Tuning a minibinder against Phytophthora PLK4

The target is the serine/threonine-protein kinase PLK4 from Phytophthora, and the sequence used here may cover just one domain. Its binding site is largely helical, a mixture of nonpolar and charged side chains, with further contributions from loops and a strand.

Target sequence: MFIIVLQEYTLLEFLGEGATAQVYLAEHEASGARVAIKVIDKLLIQRAQLESKVRQEMVLHSELQHPHVLRVESVFEDARNYYMTLEYCARRSLSAVVKTLPGRKMDEQLVKRLFRQVVAGVVYLHASGVIHRDLKLANLLLTDTGNVKISDFGLAARLGLVFSFY

Starting binder, 83 residues: MFTFRLTKKEAKALIKILKDLIEEADDEEDPEEAAFYEELADDLEDAISDSRSSDDSDWSDDYFDFESSTDFYFAFSFFELIP

The predicted pose of the binder on its target:
């Protein structure tokens, strides 16, 4: 069974996995729009005692809206999983792109442009009371138009929560 | 909080790029972006001024440590990409 329909989405391709989630490329049946779907197994995160942290990440990330922060399209769940549909970035991470470049070097004006885009996103996050805490090239995704999106809010905290962790 | 090891030369090069970016942000009337670059540049300048490797006679101490939050360190990853 290679076709899975999930709340009007057809899963097309496995994109990767992390400690708490698997990520798939998906296509909306009616519109043909492509998204990434993050699938989070409820039992797995309960056994790892991460459910509260994962739910906080989901809420925090879903509230963010900025051109250089990866957009959450929707959040839903069934008996087994939480699901997040996310903006799809066809060119993958900046880290992956850099590995394909000669000497791992990039044109200075392009570097400045991408850096400015990330800074715009960070300024937005800080103004929203959010600190990302894991900004690295692997967490910066590129769209097919060459724009960057800040992703992976698994270590992010609100300013009040950051104070509590001290 | 991360500690970055930089030479004074690397830090000064980064400060120069940040000053260019401040001008670009000012031209686009984005004071919050400009303030971001100004804060990072000021922190780097302070670190250079405070570093024990400010003495030109000590080649083995050309590096200094710069302490920053995780949200600032990505600048170094970007600027390493420039030839």
């Amino acid at each position: 069974m290679f076709i899975i329909v999930l709340q009007e989405y057809t899963l097309l391709e496995f994109l990767g996995e992390g400690a708490t989630a698997q990520v798939y490329l998906a296509e909306h049946e009616a519109s043909g729009a492509r998204v990434a779907i993050k699938v989070i197994d409820k039992l797995l995160i309960q056994r790892a005692q991460l459910e509260s942290k994962v739910r906080q990440e989901m809420v925090l990330h879903s509230e963010l809206q900025h051109p250089h922060v990866l957009r959450v399209e929707s959040v839903f769940e069934d008996a087994r999983n939480y699901y997040m549909t996310l903006e799809y970035c066809a060119r993958r991470s900046l880290s992956a792109v850099v590995k394909t470049l000669p000497g791992r070097k990039m044109d200075e004006q392009l570097v400045k442009r991408l850096f400015r885009q990330v800074v715009a996103g960070v300024v937005y996050l800080h103004a929203s009371g959010v600190i990302h805490r894991d900004l690295k090239l692997a967490n910066l995704l590129l769209t097919d138009t060459g724009n960057v999106k800040i992703s992976d809010f698994g270590l992010a905290a609100r300013l009040g929560l950051v104070f509590s962790f001290y | 909080m991360f500690t970055f090891r930089l030479t004074k030369k690397e830090a000064k090069a980064l400060i120069k790029i940040l000053k260019d970016l401040i001008e670009e942000a000012d031209d686009e009337e984005d004071p919050e972006e400009a303030a971001f670059y100004e804060e990072l540049a000021d922190d780097l300048e302070d670190a250079i001024s405070d570093s024990r490797s400010s003495d030109d006679s000590d080649w083995s101490d050309d590096y200094f440590d710069f302490e920053s939050s995780t949200d600032f360190y990505f600048a170094f990853s970007f600027f390493e990409l420039i030839p």

The structures and binding effects described here are model predictions, and experiments might show something different.

The first trial makes the change Thr3Arg in the binder's first strand, where threonine has no lasting contact with the target. The change is predicted to be a wash. Arginine finds no steady partner either, and the starting design remains the running best.

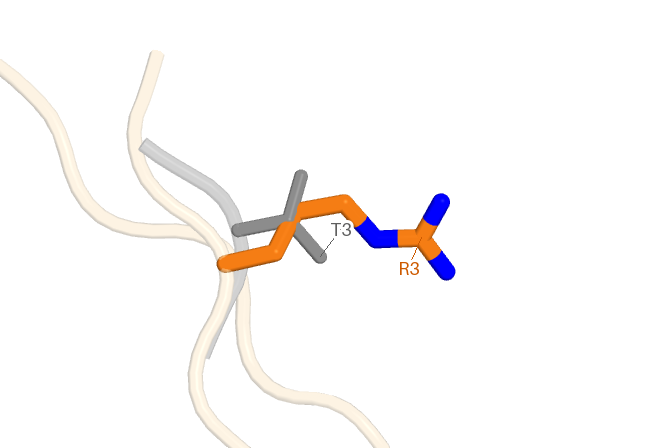
Thr3Arg, with the old side chain gray and the new one orange; target residues, blue in close-ups, are too distant to appear here. Throughout, dashed lines are the polar contacts of just the one model drawn; a bond that most other predictions lack is treated as absent in the text.

The second trial pairs Phe74Val with Leu81Trp in the binder's third helix. Phe74 lies against target Phe115, Val118, Val119, Val122 and Leu135, while Leu81 touches target Val98 and Val111 and shares a backbone hydrogen bond with Met106. After these changes, the binder is expected to lose affinity. Val74 reaches only Leu135, whereas Trp81 keeps the backbone bond and rests on Val98, Met106 and Leu137. Lost aromatic packing is a plausible cause, though the two effects cannot be separated.

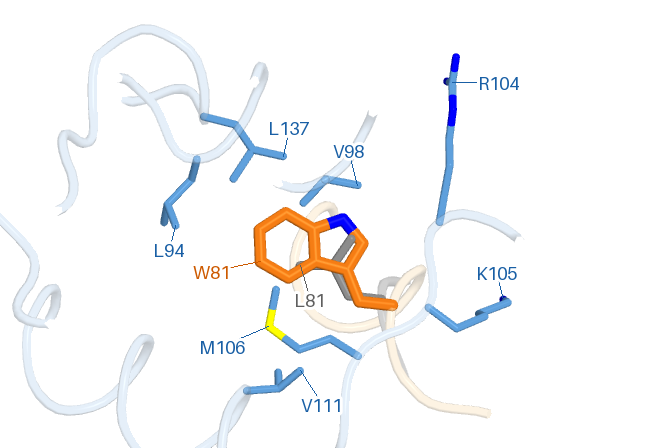
Leu81Trp near target Val98, Met106, Val111 and Leu137.

The third trial, Ile82Glu, alters a binder loop residue that leans on target Glu108 and Val111. Predicted binding after this change is much weaker. No reliable bound arrangement emerges, perhaps because a carboxylate is repelled by Glu108 and poorly matched to nonpolar Val111.

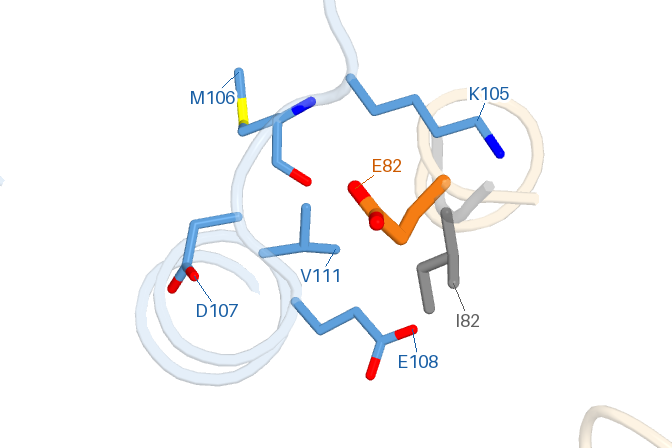
Ile82Glu near target Lys105, Glu108 and Val111.

The fourth trial, Leu81Val, shortens the side chain that touches target Val98 and Val111. In comparison to the running best, this binder shows a loss of computed affinity. Valine retains both partners and the backbone bond to Met106, so the contacts alone do not explain the loss.

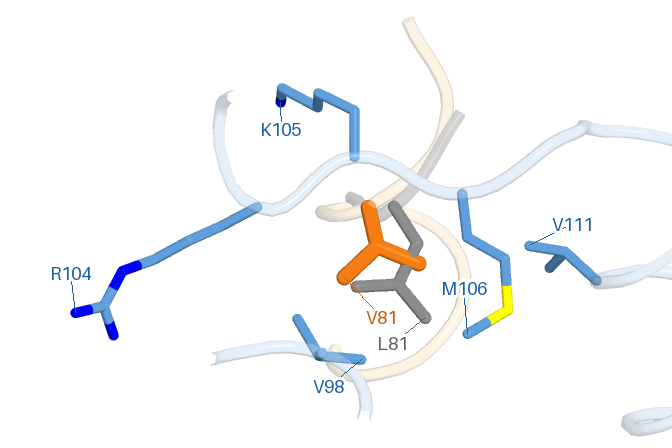
Leu81Val beside target Val98, Met106 and Val111.

The fifth trial combines Glu33Phe and Asp71Gln. Glu33, in the binder's second helix, forms a salt bridge with target Arg116. Asp71, in a loop, touches target Leu135 and hydrogen-bonds to His126 and the backbone of His132 and Arg133. The pair is predicted to be a major setback. The binder cannot be placed with confidence; disruption of either set of polar interactions could be responsible.

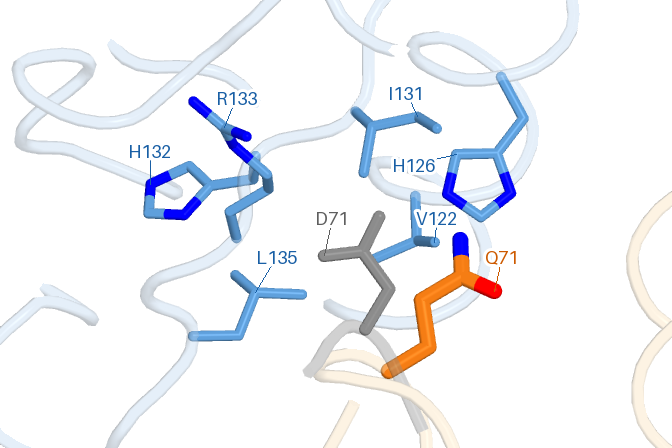
Asp71Gln, overlaid on the earlier design's pose, near target His126, His132, Arg133 and Leu135.

The sixth trial brings together Tyr37Phe and Ile82Leu. Tyr37, in the second helix, rests on target Phe115 and Val119, and Ile82 on Glu108 and Val111. After these changes, the binder is expected to gain affinity. Both residues keep their partners, while Phe37 also reaches target Arg116 and the Leu82 backbone hydrogen-bonds to target Lys105. Binder Glu33 now touches target Ala120, although binder Asp20 comes near the like charge of target Glu108. A closer nonpolar fit may account for the gain, but neither change can be credited alone. Both enter the running best.

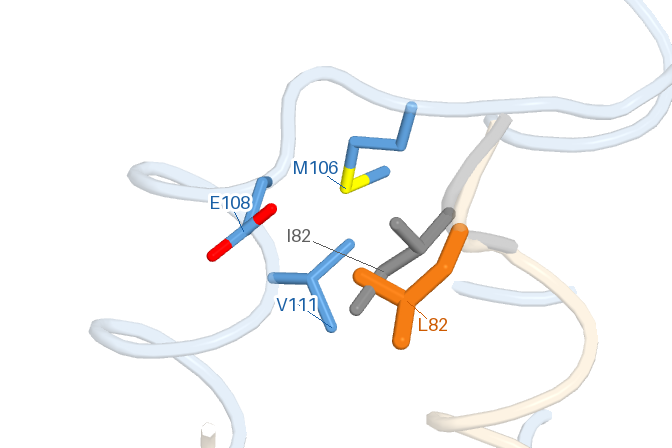
Ile82Leu beside target Met106, Glu108 and Val111.

The seventh trial makes Glu33Thr and Phe79Leu. Glu33 engages target Arg116 and Ala120, and Phe79, in the third helix, lies against target Phe115. Modelled binding is much weaker. Thr33 only grazes Arg116, Val119 and Ala120, and Leu79 has no stable contact, so the cost may come from the missing salt bridge, the missing ring or both.

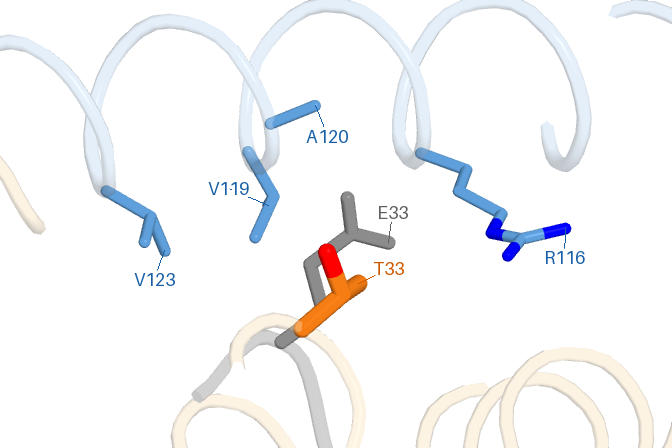
Glu33Thr near target Arg116, Val119 and Ala120.

The eighth trial, Leu82Ser, replaces the leucine that touches target Glu108 and Val111 and bonds through its backbone to Lys105. Compared with the running best, the variant shows a large loss of predicted affinity. Its position on the target is uncertain. As with glutamate earlier, a polar side chain seems unable to replace the nonpolar packing here.

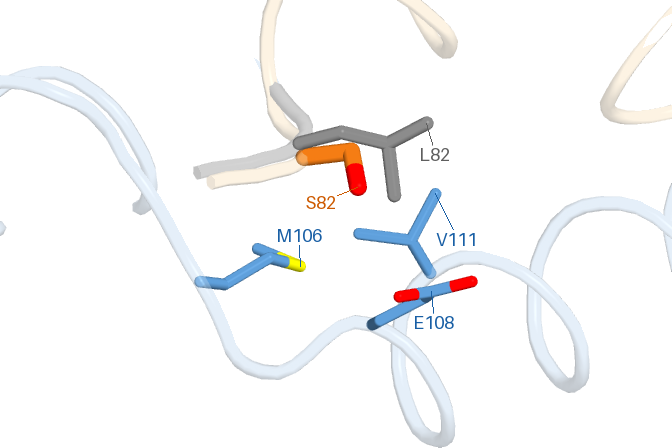
Leu82Ser beside target Met106, Glu108 and Val111.

The ninth trial is Leu81Glu. In the running best, Leu81 nestles against target Val98, Met106 and Leu137, with its backbone still bonded to Met106. The change is expected to be a severe setback. No dependable bound structure results, possibly because burying a charge among these nonpolar residues is costly.

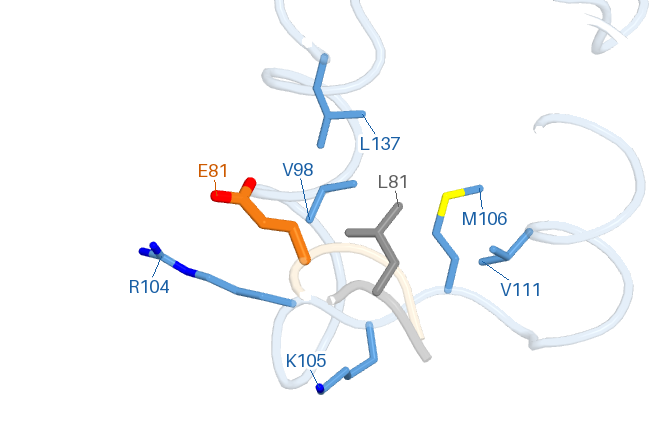
Leu81Glu near target Val98, Met106 and Leu137.

The tenth trial, Phe36Met, exchanges a ring in the second helix that sits on target Val119. After this change, the binder is predicted to lose a great deal of affinity. Methionine touches Val123 instead, while binder Ile17 parts from target Lys112 and binder Glu33 from target Ala120. The rigid ring may help seat the helices in a way that a flexible chain cannot.

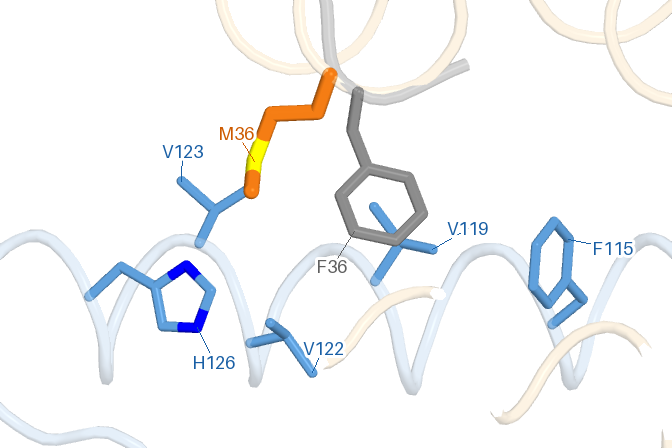
Phe36Met near target Val119, Val122 and Val123.

The eleventh trial couples Glu33Arg with Phe79Tyr, altering the salt bridge to target Arg116 and the ring against target Phe115. Computed binding is far weaker. There is no trustworthy placement to inspect, but Arg33 may repel Arg116, and the tyrosine hydroxyl may be ill suited to its surroundings.

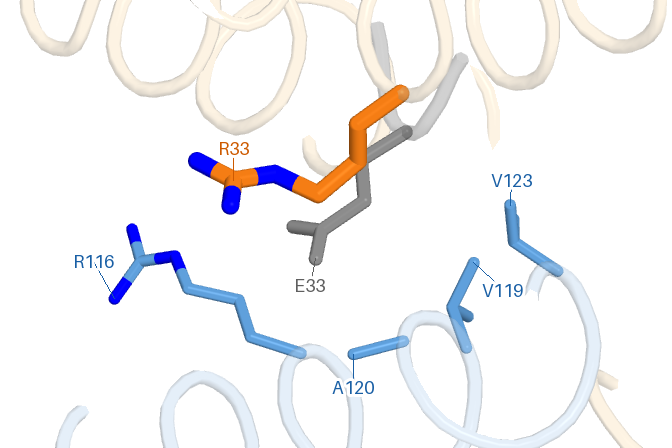
Glu33Arg near target Arg116, Val119 and Ala120.

The twelfth trial, Leu81Asn, puts an amide where leucine meets target Val98, Met106 and Leu137. In comparison to the running best, this binder shows a steep drop in modelled affinity. The backbone bond to Met106 survives but the side-chain packing disappears, suggesting that this position needs nonpolar bulk as well as the hydrogen bond.

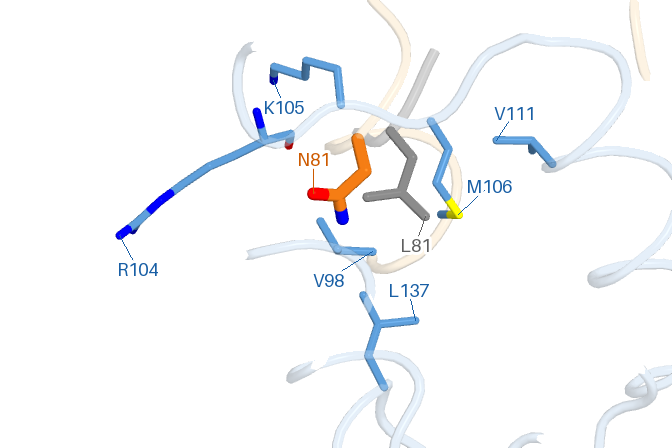
Leu81Asn near target Val98, Met106 and Leu137.

The thirteenth trial joins Glu28Phe and Tyr73Phe. Glu28, in the first helix, forms a salt bridge with target Arg116, and Tyr73, in the third, hydrogen-bonds to the backbone of target Leu135. Together the changes are predicted to be a large setback. Phe28 lies against Arg116 without pairing with its charge, and Phe73, lacking the hydroxyl, holds no steady contact. Either lost polar interaction could matter.

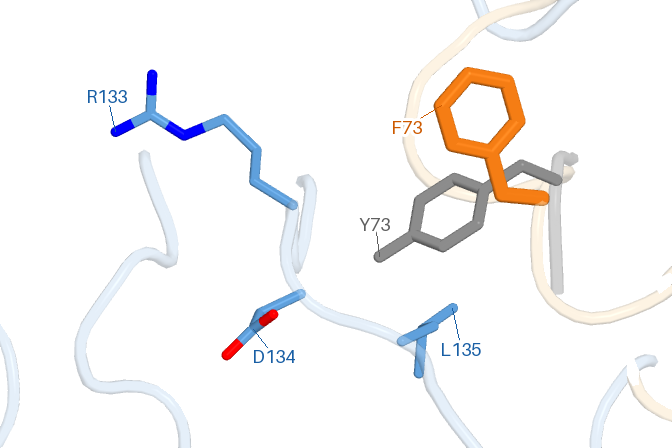
Tyr73Phe beside target Arg133, Asp134 and Leu135.

The fourteenth trial makes Glu24Gln and Leu81Asp. Glu24, in the first helix, also pairs with target Arg116, while Leu81 contacts target Val98, Met106 and Leu137. After these changes, affinity is expected to fall sharply. The bound arrangement is unreliable. Aspartate probably suffers as other polar residues do at position 81, though neutralizing Glu24 may contribute.

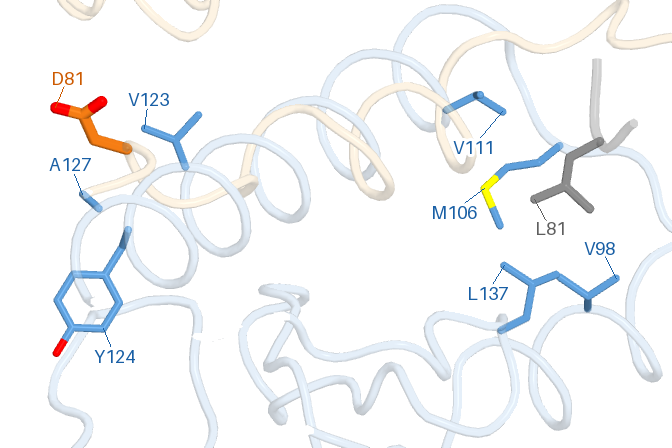
Leu81Asp, overlaid on the earlier design's pose, with target Val98, Met106, Val111 and Leu137.

The fifteenth trial, Ala13Arg, lengthens a first-helix residue that has no regular contact with the target. Predicted binding after this change is stronger. Arg13 forms a salt bridge with target Glu108, and binder Asp20 no longer crowds that acid, although binder Asp71 loses its packing against target His126. Better charge pairing is the likely reason, and Arg13 joins the running best.

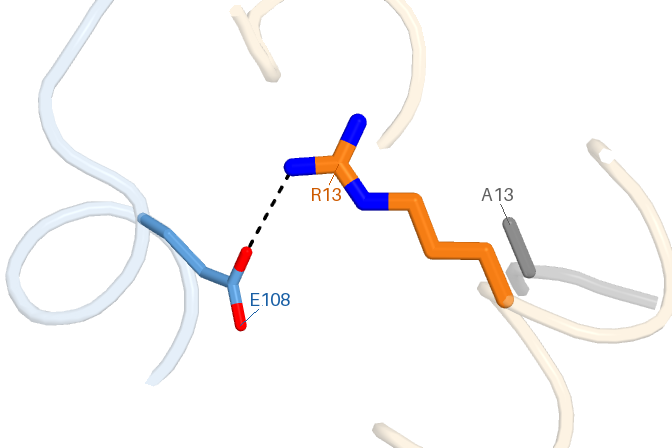
Ala13Arg beside target Glu108.

The sixteenth trial, Trp59Asp, alters a binder loop residue with no persistent target partner. Compared with the running best, the variant shows essentially no change in predicted affinity. Aspartate also stays out of the interface, and the change is not kept.

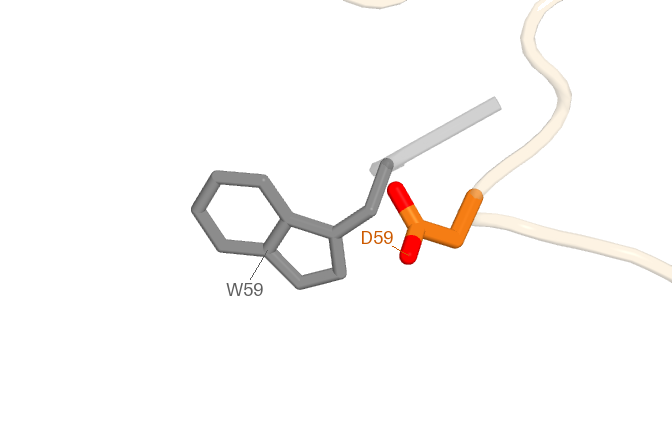
Trp59Asp, with no target residue near enough to be drawn.

The best design overall carries Ala13Arg, Tyr37Phe and Ile82Leu. Its interface is modelled with confidence, and it is predicted to bind far better than the starting design.

Final binder: MFTFRLTKKEAKRLIKILKDLIEEADDEEDPEEAAFFEELADDLEDAISDSRSSDDSDWSDDYFDFESSTDFYFAFSFFELLP

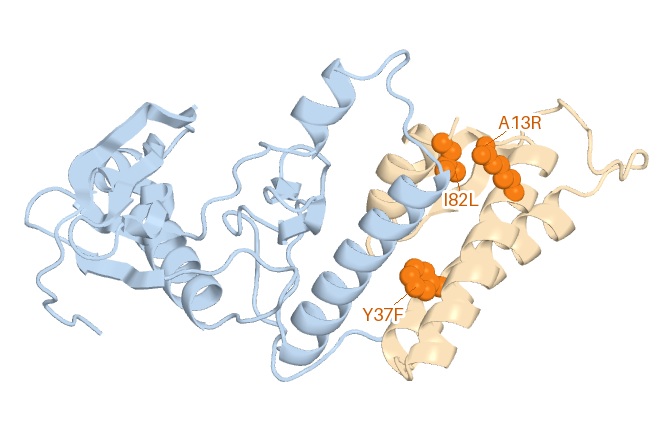
The final complex, with the target pale blue, the binder pale orange and side chains that differ from the start as orange spheres.

For this target, the predictions favor a nonpolar core bordered by complementary charges. Binder Phe36, Phe37, Phe74, Phe78 and Phe79 cover the target surface around Phe115 and Val119, although only Phe36 is tested by a lone change. Leucine is preferred at binder position 81, against target Val98 and Leu137, and leucine or isoleucine at position 82, against target Val111. Around this core, the models favor binder acids at positions 24, 28 and 33 facing target Arg116, arginine at position 13 facing target Glu108, and tyrosine at position 73 bonding to the backbone of target Leu135. They argue against polar side chains at positions 81 and 82, valine at 81 and methionine at 36. Less directly, since the evidence comes from paired changes, they also discourage trimming the other core rings or removing the acids around target Arg116.